Biochemist: The target is bacterial pyrroloquinoline-quinone synthase, with this sequence: MLITDTLSPQAFEEALRAKGAFYHIHHPYHIAMHNGDATREQIQGWVANRFYYQTTIPLKDAAIMANCPDAQTRRKWVQRILDHDGSHGEDGGIEAWLRLGEAVGLSRDDLLSERHVLPGVRFAVDAYLISLVAPAGRRRPAAP

The starting minibinder is: SRPERVERLVDALMDLMRFFAKKRGDITEEDFEEIRKALEDLANGKIDWKEFRKILSKYDLEAFFEVVRVVMAYEKQN

Computed backbone of the complex, before any changes:
């Protein structure tokens, strides 16, 4: 129930590494960082691919919430979604990642278009999300 | 300009740390000012990354060490 609450950047990285998704961006990046040789494009790619995972967290929270019959528990998941997406005129974690992307020379469109997301990363992240979402044929919650 | 980009980098890193640290509920604004000063000192060469990592560990934020290394590598290239 609290798995999304406990995911740190390290836990996120470890989960993606277990799926092999970060293989291309982490092996040369790690060596380049140690030697001071990381290219601008490698840094930007790293940020863009981590951003993609960050955008899936509210979707994962919504999938968990859709299968939760308890209203009090659903209210807690709603708050987690708001923490990522922002609320009441306050920016959330997604906006913070967008600002990091801008700080390393990416445009917001570079991030939001997903054009720099590696196919292996996309596959692994999407597979994780799908594992939490009910297959077609389950009753969907009523729209508000 | 380079000073504006460094400030934007530091601001972005602080925003991320605030987001993740808010789940703990025990980190004060004074604590965040310590972290910000550590980032600025790191960028200016006044502390090394070992000292910076200790400050992150103090607040259970050591998971951000790699994120900081990534963005500081970008800053050094520009």
């Amino acid at each position: 129930m609290l798995i999304t609450d406990t995911l740190s950047p390290q836990a996120f990285e470890e989960a993606l590494r277990a799926k092999g998704a970060f293989y291309h961006i982490h092996h040369p990046y790690h060596i380049a960082m140690h030697n001071g040789d990381a290219t601008r494009e490698q840094i930007q790619g790293w940020v863009a691919n981590r951003f993609y995972y960050q955008t899936t967290i509210p979707l994962k929270d919504a999938a968990i919430m859709a299968n939760c019959p308890d209203a009090q528990t659903r209210r807690k998941w709603v708050q987690r979604i708001l923490d990522h997406d922002g609320s009441h005129g306050e920016d959330g974690g997604i906006e913070a990642w967008l600002r990091l992307g801008e700080a390393v020379g990416l445009s917001r469109d570079d991030l939001l278009s997903e054009r720099h997301v590696l196919p292996g990363v996309r596959f692994a992240v999407d597979a994780y999300l799908i594992s939490l979402v009910a297959p077609a044929g389950r009753r969907r919650p009523a729209a508000p | 300009s380079r000073p504006e980009r460094v400030e934007r980098l530091v601001d972005a890193l602080m925003d991320l740390m605030r987001f993740f640290a808010k789940k703990r509920g025990d980190i004060t604004e004074e604590d965040f000012e310590e972290i910000r000063k550590a980032l600025e000192d790191l960028a200016n060469g006044k502390i090394d990354w070992k000292e910076f990592r200790k400050i992150l560990s103090k607040y259970d934020l050591e998971a951000f060490f790699e994120v900081v290394r990534v963005v500081m590598a970008y800053e050094k290239q520009n």

Structural biologist: All structures and binding effects here are computational predictions, not experimental measurements.

Biochemist: Would E66M in the binder be a gain or a loss for binding?

Structural biologist: A predicted gain. E66, on the binder's fourth helix, sits near the target's E13, which is also negatively charged. Methionine is neutral and only brushes the target's M33 and W46, so relief from repulsion probably matters more than new packing. This design becomes the parent sequence, on which further swaps are made.

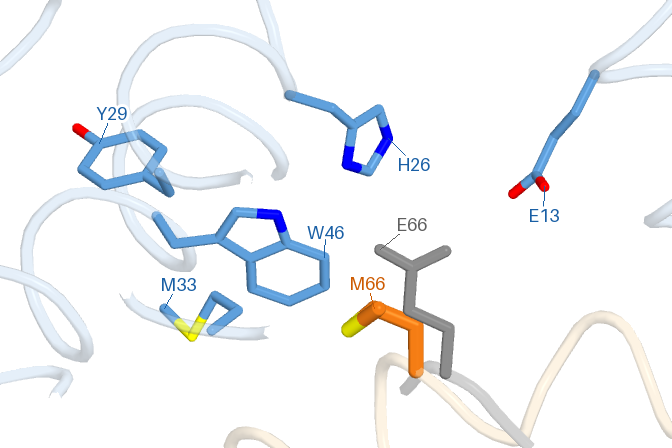
E66M, with the old side chain in gray, the new one in orange, and target residues including E13, M33 and W46 in blue. Here and below, any dashes link polar atoms that lie close in one sampled model; the discussion ignores those that don't recur across predictions.

Biochemist: What would you expect D15S, M17V and V67P together to do to binding strength?

Structural biologist: Probably strengthen it. On helix 4, proline keeps valine's contact with the target's W46 and also reaches W97. On helix 1, S15 gives up a salt bridge to the target's R99, while position 17 has no lasting contact either way. The binder's A73 now meets target I43, and its Y74 hydrogen bonds to target R40 instead of the V104 backbone. Better nonpolar packing may outweigh the lost salt bridge, but no single swap can take the credit. All three are carried forward.

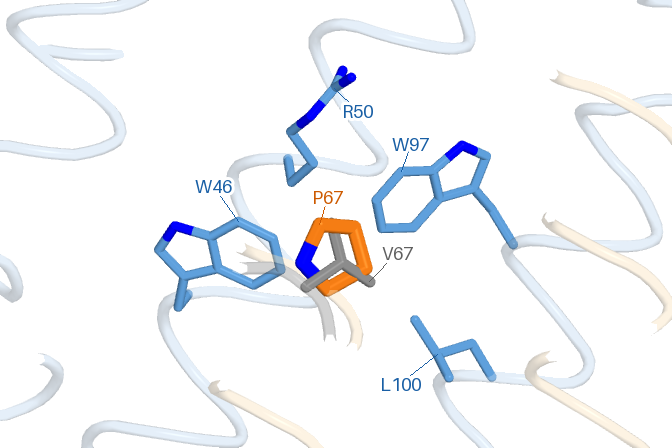
V67P with target residues W46, R50, W97 and L100.

Biochemist: Would the binder bind better or worse after R69L and A73N?

Structural biologist: Better, in the prediction. On helix 4, R69 hydrogen bonds to the backbone of the target's M33 and H34, whereas leucine simply rests against those residues. N73 takes over bonding to the M33 backbone and extends alanine's contact with target I43 to M33, G36 and A38. The pair seems to share out the nonpolar and polar roles well, and both join the parent sequence.

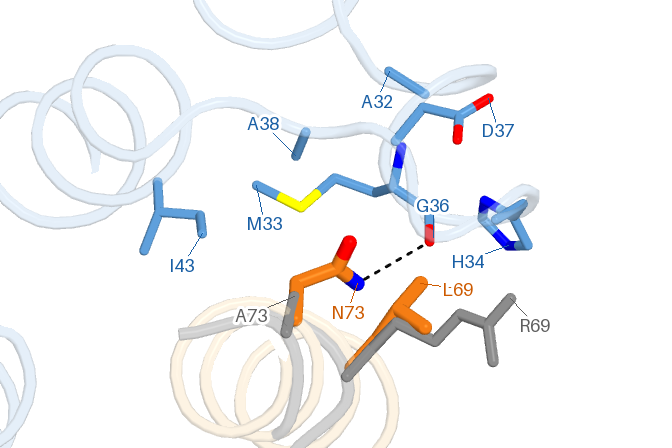
R69L and A73N with target residues including M33, H34, G36, A38 and I43.

Biochemist: How would you characterise the impact of R8K and L9V on the bound state?

Structural biologist: It is predicted to be destabilised. Both lie on helix 1, where position 8 has no steady hold on the target before or after. L9 reaches the target's A103, but the shorter valine does not. The binder's A12 and N73 also lose touch with target L100 and A38, respectively. Lost reach is a plausible cause, and neither swap is kept.

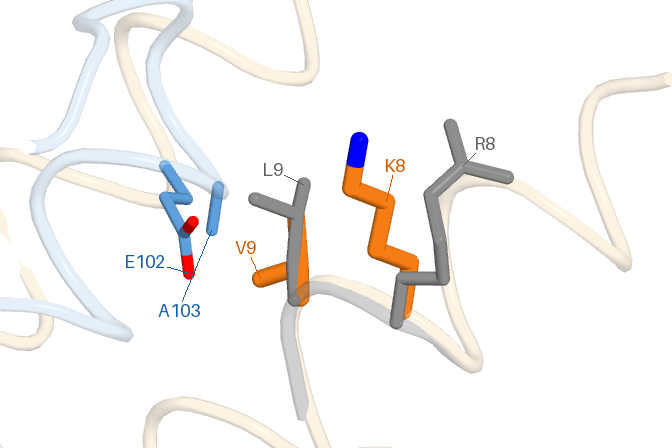
R8K and L9V with target residues E102 and A103.

Biochemist: Is V70I a gain or a loss?

Structural biologist: A large predicted loss. Isoleucine on helix 4 meets the same target residues as valine: M33, I43 and W46. However, the binder's F20 comes away from target W97, and its N73 no longer rests against M33. My inference is that the site is already full, so an extra methyl group disturbs the fit elsewhere. Valine stays.

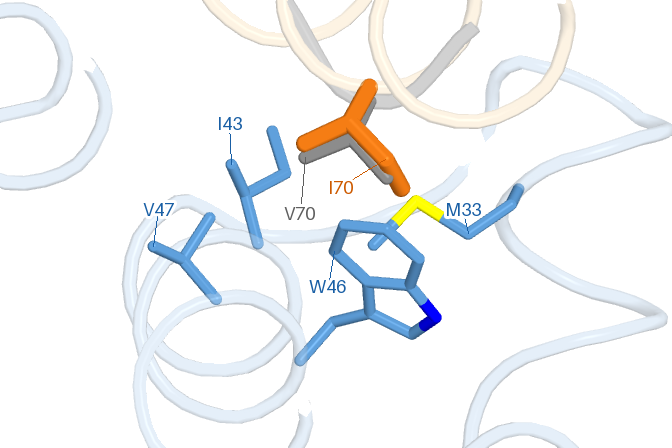
V70I with target residues M33, I43, W46 and V47.

Biochemist: What should L13F combined with V70I do to binding?

Structural biologist: Probably weaken it greatly. In the parent sequence, L13 on helix 1 lies against the target's L100, and V70 against M33, I43 and W46. This design cannot be placed reliably on the target, so there are no new contacts to interpret. V70I is already damaging alone, which leaves phenylalanine's share unclear. Both are dropped.

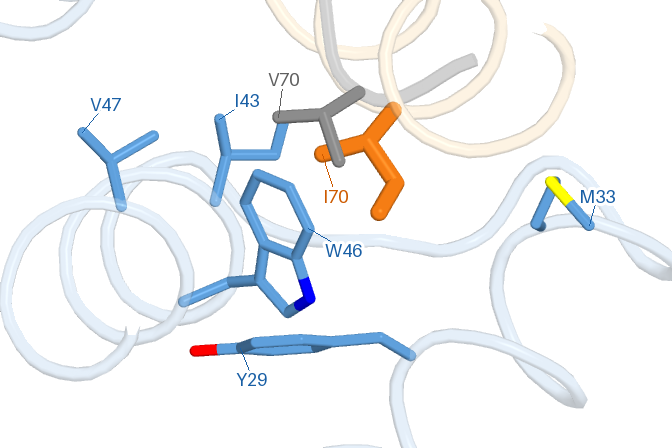
V70I with target residues including M33, I43 and W46.

Biochemist: Would binding be better or worse with R8K alone?

Structural biologist: Neither, it is expected to be similar. Both side chains are positive, and neither engages the target consistently. That points to L9V as the likely problem when the two are combined. The parent sequence keeps R8.

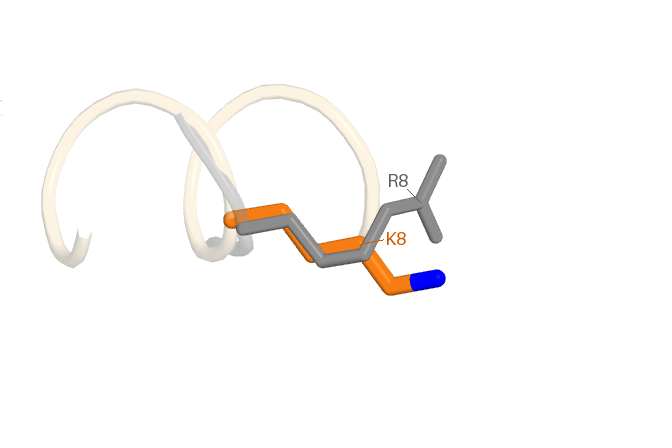
R8K, with no target residue near enough to be drawn.

Biochemist: How do F19A, K22R and N73Q affect the bound state?

Structural biologist: The modelled complex is destabilised. On helix 1, the F19 ring covers the target's D83, H84 and G93, while alanine meets only G92. R22 trades lysine's packing against target D83 for a salt bridge with E90. Q73 hydrogen bonds to the target backbone at A38 as well as M33, but no longer nestles against M33, A38 or I43. The new polar contacts apparently fail to repay the lost packing, and the design is set aside.

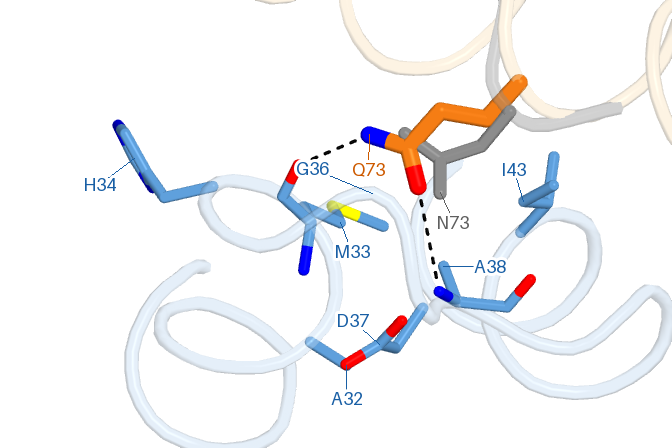
N73Q with target residues including M33, G36, A38 and I43.

Biochemist: Would L69M, V71M and N73I amount to a gain or a loss?

Structural biologist: A large loss, as computed. All are on helix 4. M71 adds the target's V104 to its contact with L100, but M69 loses target H34, and the I73 side chain cannot hydrogen bond to the M33 backbone. The binder's F20 and P67 also leave target W97. Removing asparagine's polar anchor may contribute, though the effects cannot be separated. None is adopted.

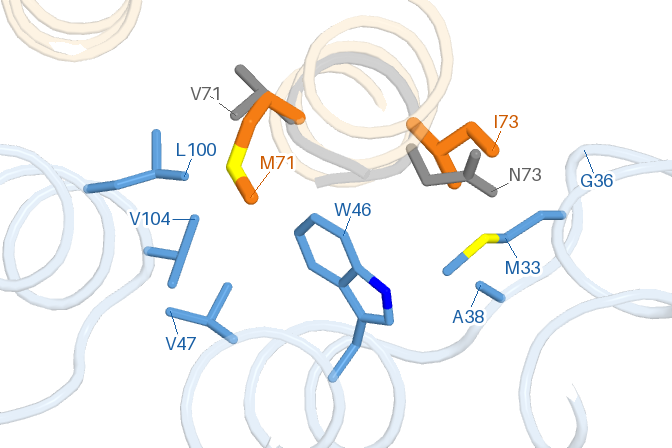
V71M and N73I with target residues including M33, A38, L100 and V104.

Biochemist: What, if anything, would F64L do to binding strength?

Structural biologist: Probably nothing. Neither residue at this helix 4 position makes a lasting contact with the target. Elsewhere, the binder's S15 and L16 pick up target A96 and L100, respectively, while its V71 lets go of L100, with no apparent net effect. F64 remains.

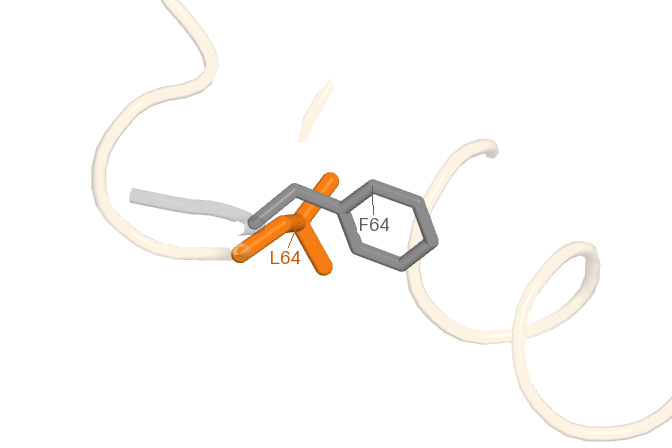
F64L, with no target residue close enough to show.

Biochemist: Does the binder do better or worse with K37R?

Structural biologist: Neither, predicted binding is about the same. The swap preserves a positive charge on helix 2, and neither side chain settles against the target. The parent sequence is unchanged.

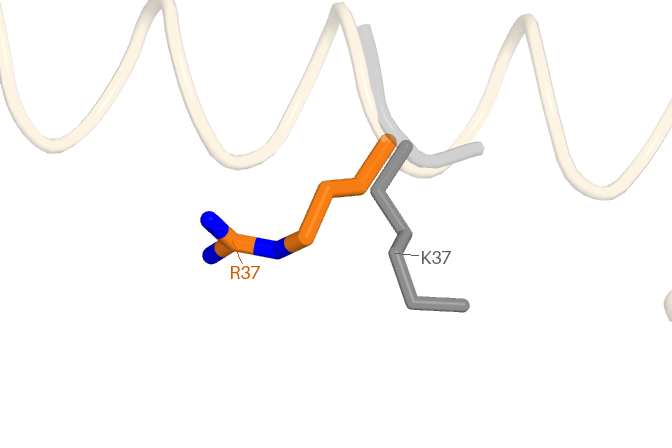
K37R, with no target residue within drawing range.

Biochemist: What is the impact of A12S, F20Y and Q77E on the bound state?

Structural biologist: It is strongly destabilised in the prediction. On helix 1, A12 sits against the target's L100, which serine only grazes, and Y20 hydrogen bonds to target W97 where phenylalanine packs against it. On helix 4, Q77 bonds to the backbone of the target's A38 and R40. Glutamate lacks the amide's hydrogen bond donor and merely skims A38. Added polarity at nonpolar contacts and lost backbone bonds could both be costly. None of these is kept.

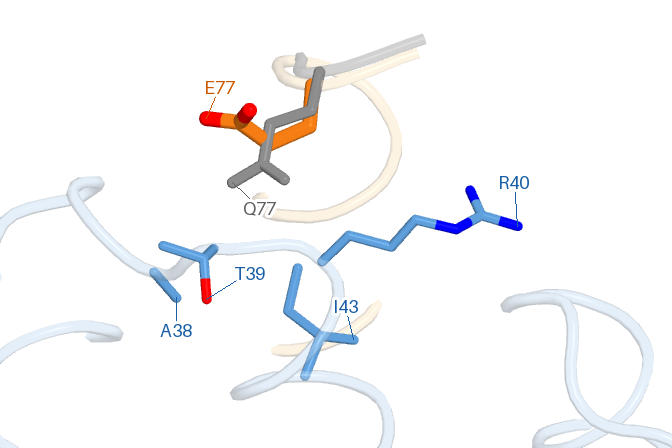
Q77E with target residues A38, T39, R40 and I43.

Biochemist: Would K50Q be a gain or a loss?

Structural biologist: Neither one, by the prediction. This helix 3 position has no persistent target contact as lysine or glutamine, so its charge seems to matter little. K50 stays.

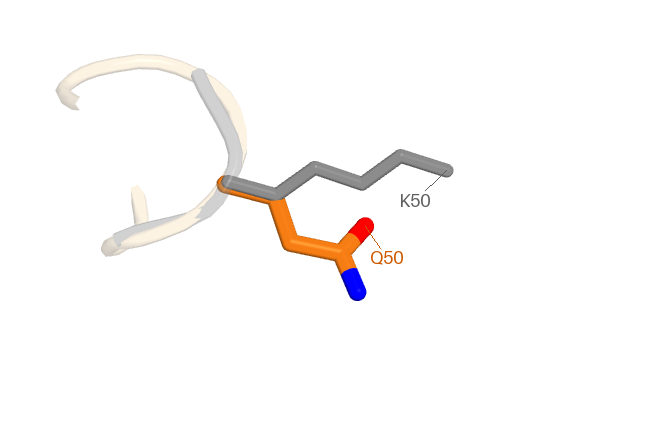
K50Q, with no target residue near enough to appear.

Biochemist: What do you expect F19L to do to binding?

Structural biologist: Probably weaken it. Leucine still touches the target's D83, H84 and G93, and the binder's K22 gains a salt bridge with D83, but its P67 parts from target W97. The contacts do not fully explain the result, though a broad, flat ring may fill this site better than a smaller aliphatic group. F19 is retained.

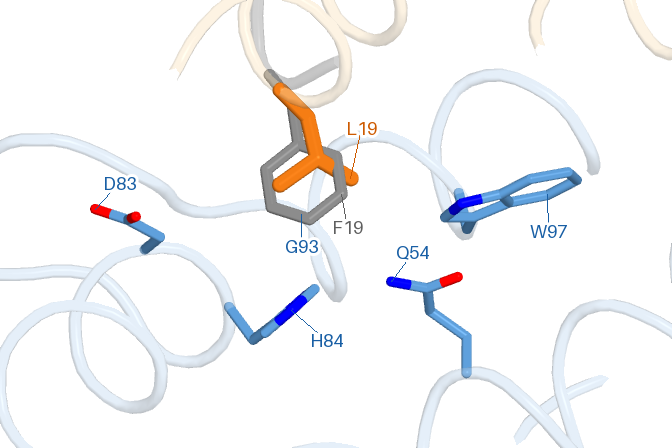
F19L with target residues including D83, H84, G93 and W97.

Biochemist: Would the binder bind better or worse after L13M?

Structural biologist: Far worse, according to the prediction. Leucine rests on the target's L100, whereas methionine hardly reaches it. The binder's L16 picks up L100, but its F20 and P67 lose target W97, and its V70 loses M33. Branched leucine may help seat helices 1 and 4 in a way that flexible methionine cannot. The parent sequence keeps L13.

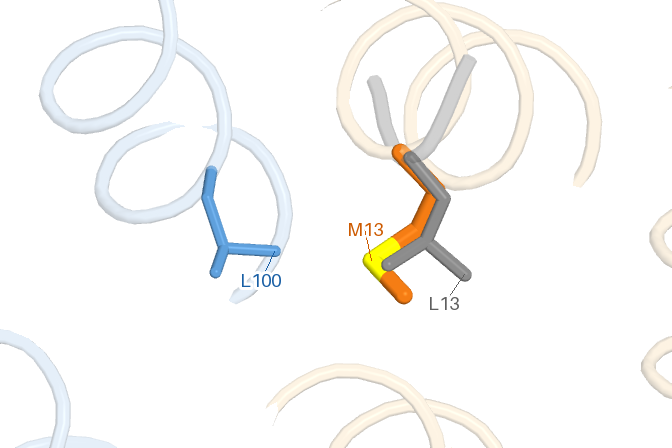
L13M with target residue L100.

Biochemist: How would you describe the effect of K22G on the bound state?

Structural biologist: It is computed to be less stable. K22, at the end of helix 1, lies against the target's D83, and glycine has no side chain to do so. The binder's K23 takes up that contact, but its P67 and V71 lose target W97 and L100, respectively. Glycine may also loosen the helix. The swap is not carried forward.

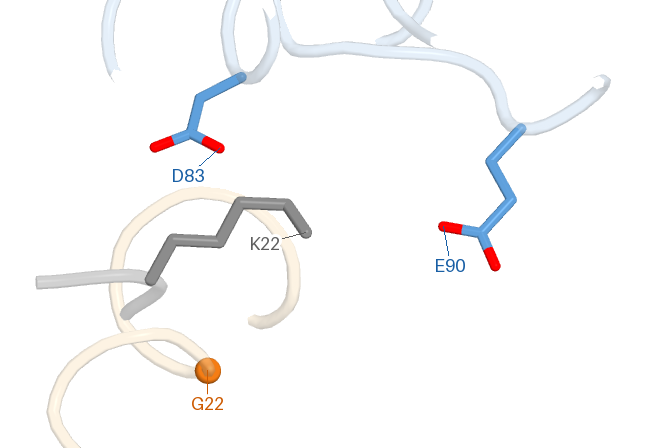
K22G with target residues D83 and E90.

Biochemist: Which design is best overall?

Structural biologist: The one carrying D15S, M17V, E66M, V67P, R69L and A73N. It is predicted to bind far better than the start, with a confidently modelled interface. Its sequence is: SRPERVERLVDALMSLVRFFAKKRGDITEEDFEEIRKALEDLANGKIDWKEFRKILSKYDLEAFFMPVLVVMNYEKQN

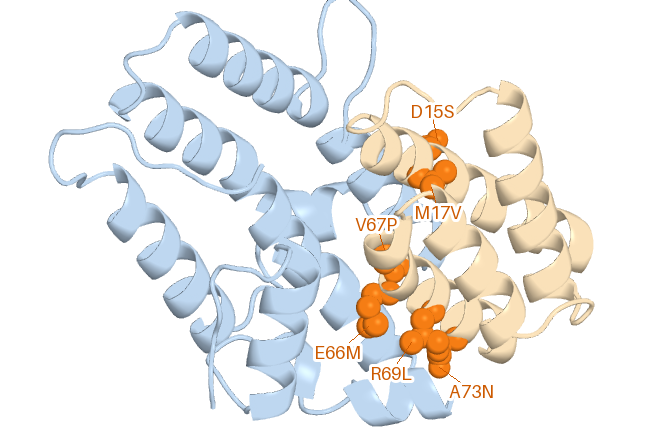
The final complex, with the target in pale blue, the binder in pale orange, and side chains that differ from the start as orange spheres.

Biochemist: What does this target want from a binder?

Structural biologist: The predictions favor closely fitted nonpolar side chains on helices 1 and 4. On helix 4, that means a compact V70 against the target's M33, I43 and W46, with P67 against W46 and W97, and L69 against M33 and H34. On helix 1, it means leucines at 9 and 13 for the target's A103 and L100, and phenylalanines at 19 and 20 for its H84 region and W97, with K22 reaching D83.

They also favor the amides of N73 and Q77 for bonding to the target backbone at M33, A38 and R40, although the evidence for these, as for F20, P67 and L69, comes from combined swaps.

The things to avoid are a negative charge at binder position 66 near the target's E13, extra bulk at binder position 70, methionine at 13, and smaller side chains at 9, 19 or 22. The swaps tried away from the interface, at 8, 37, 50 and 64, make little predicted difference, whereas within it even a conservative swap can be costly.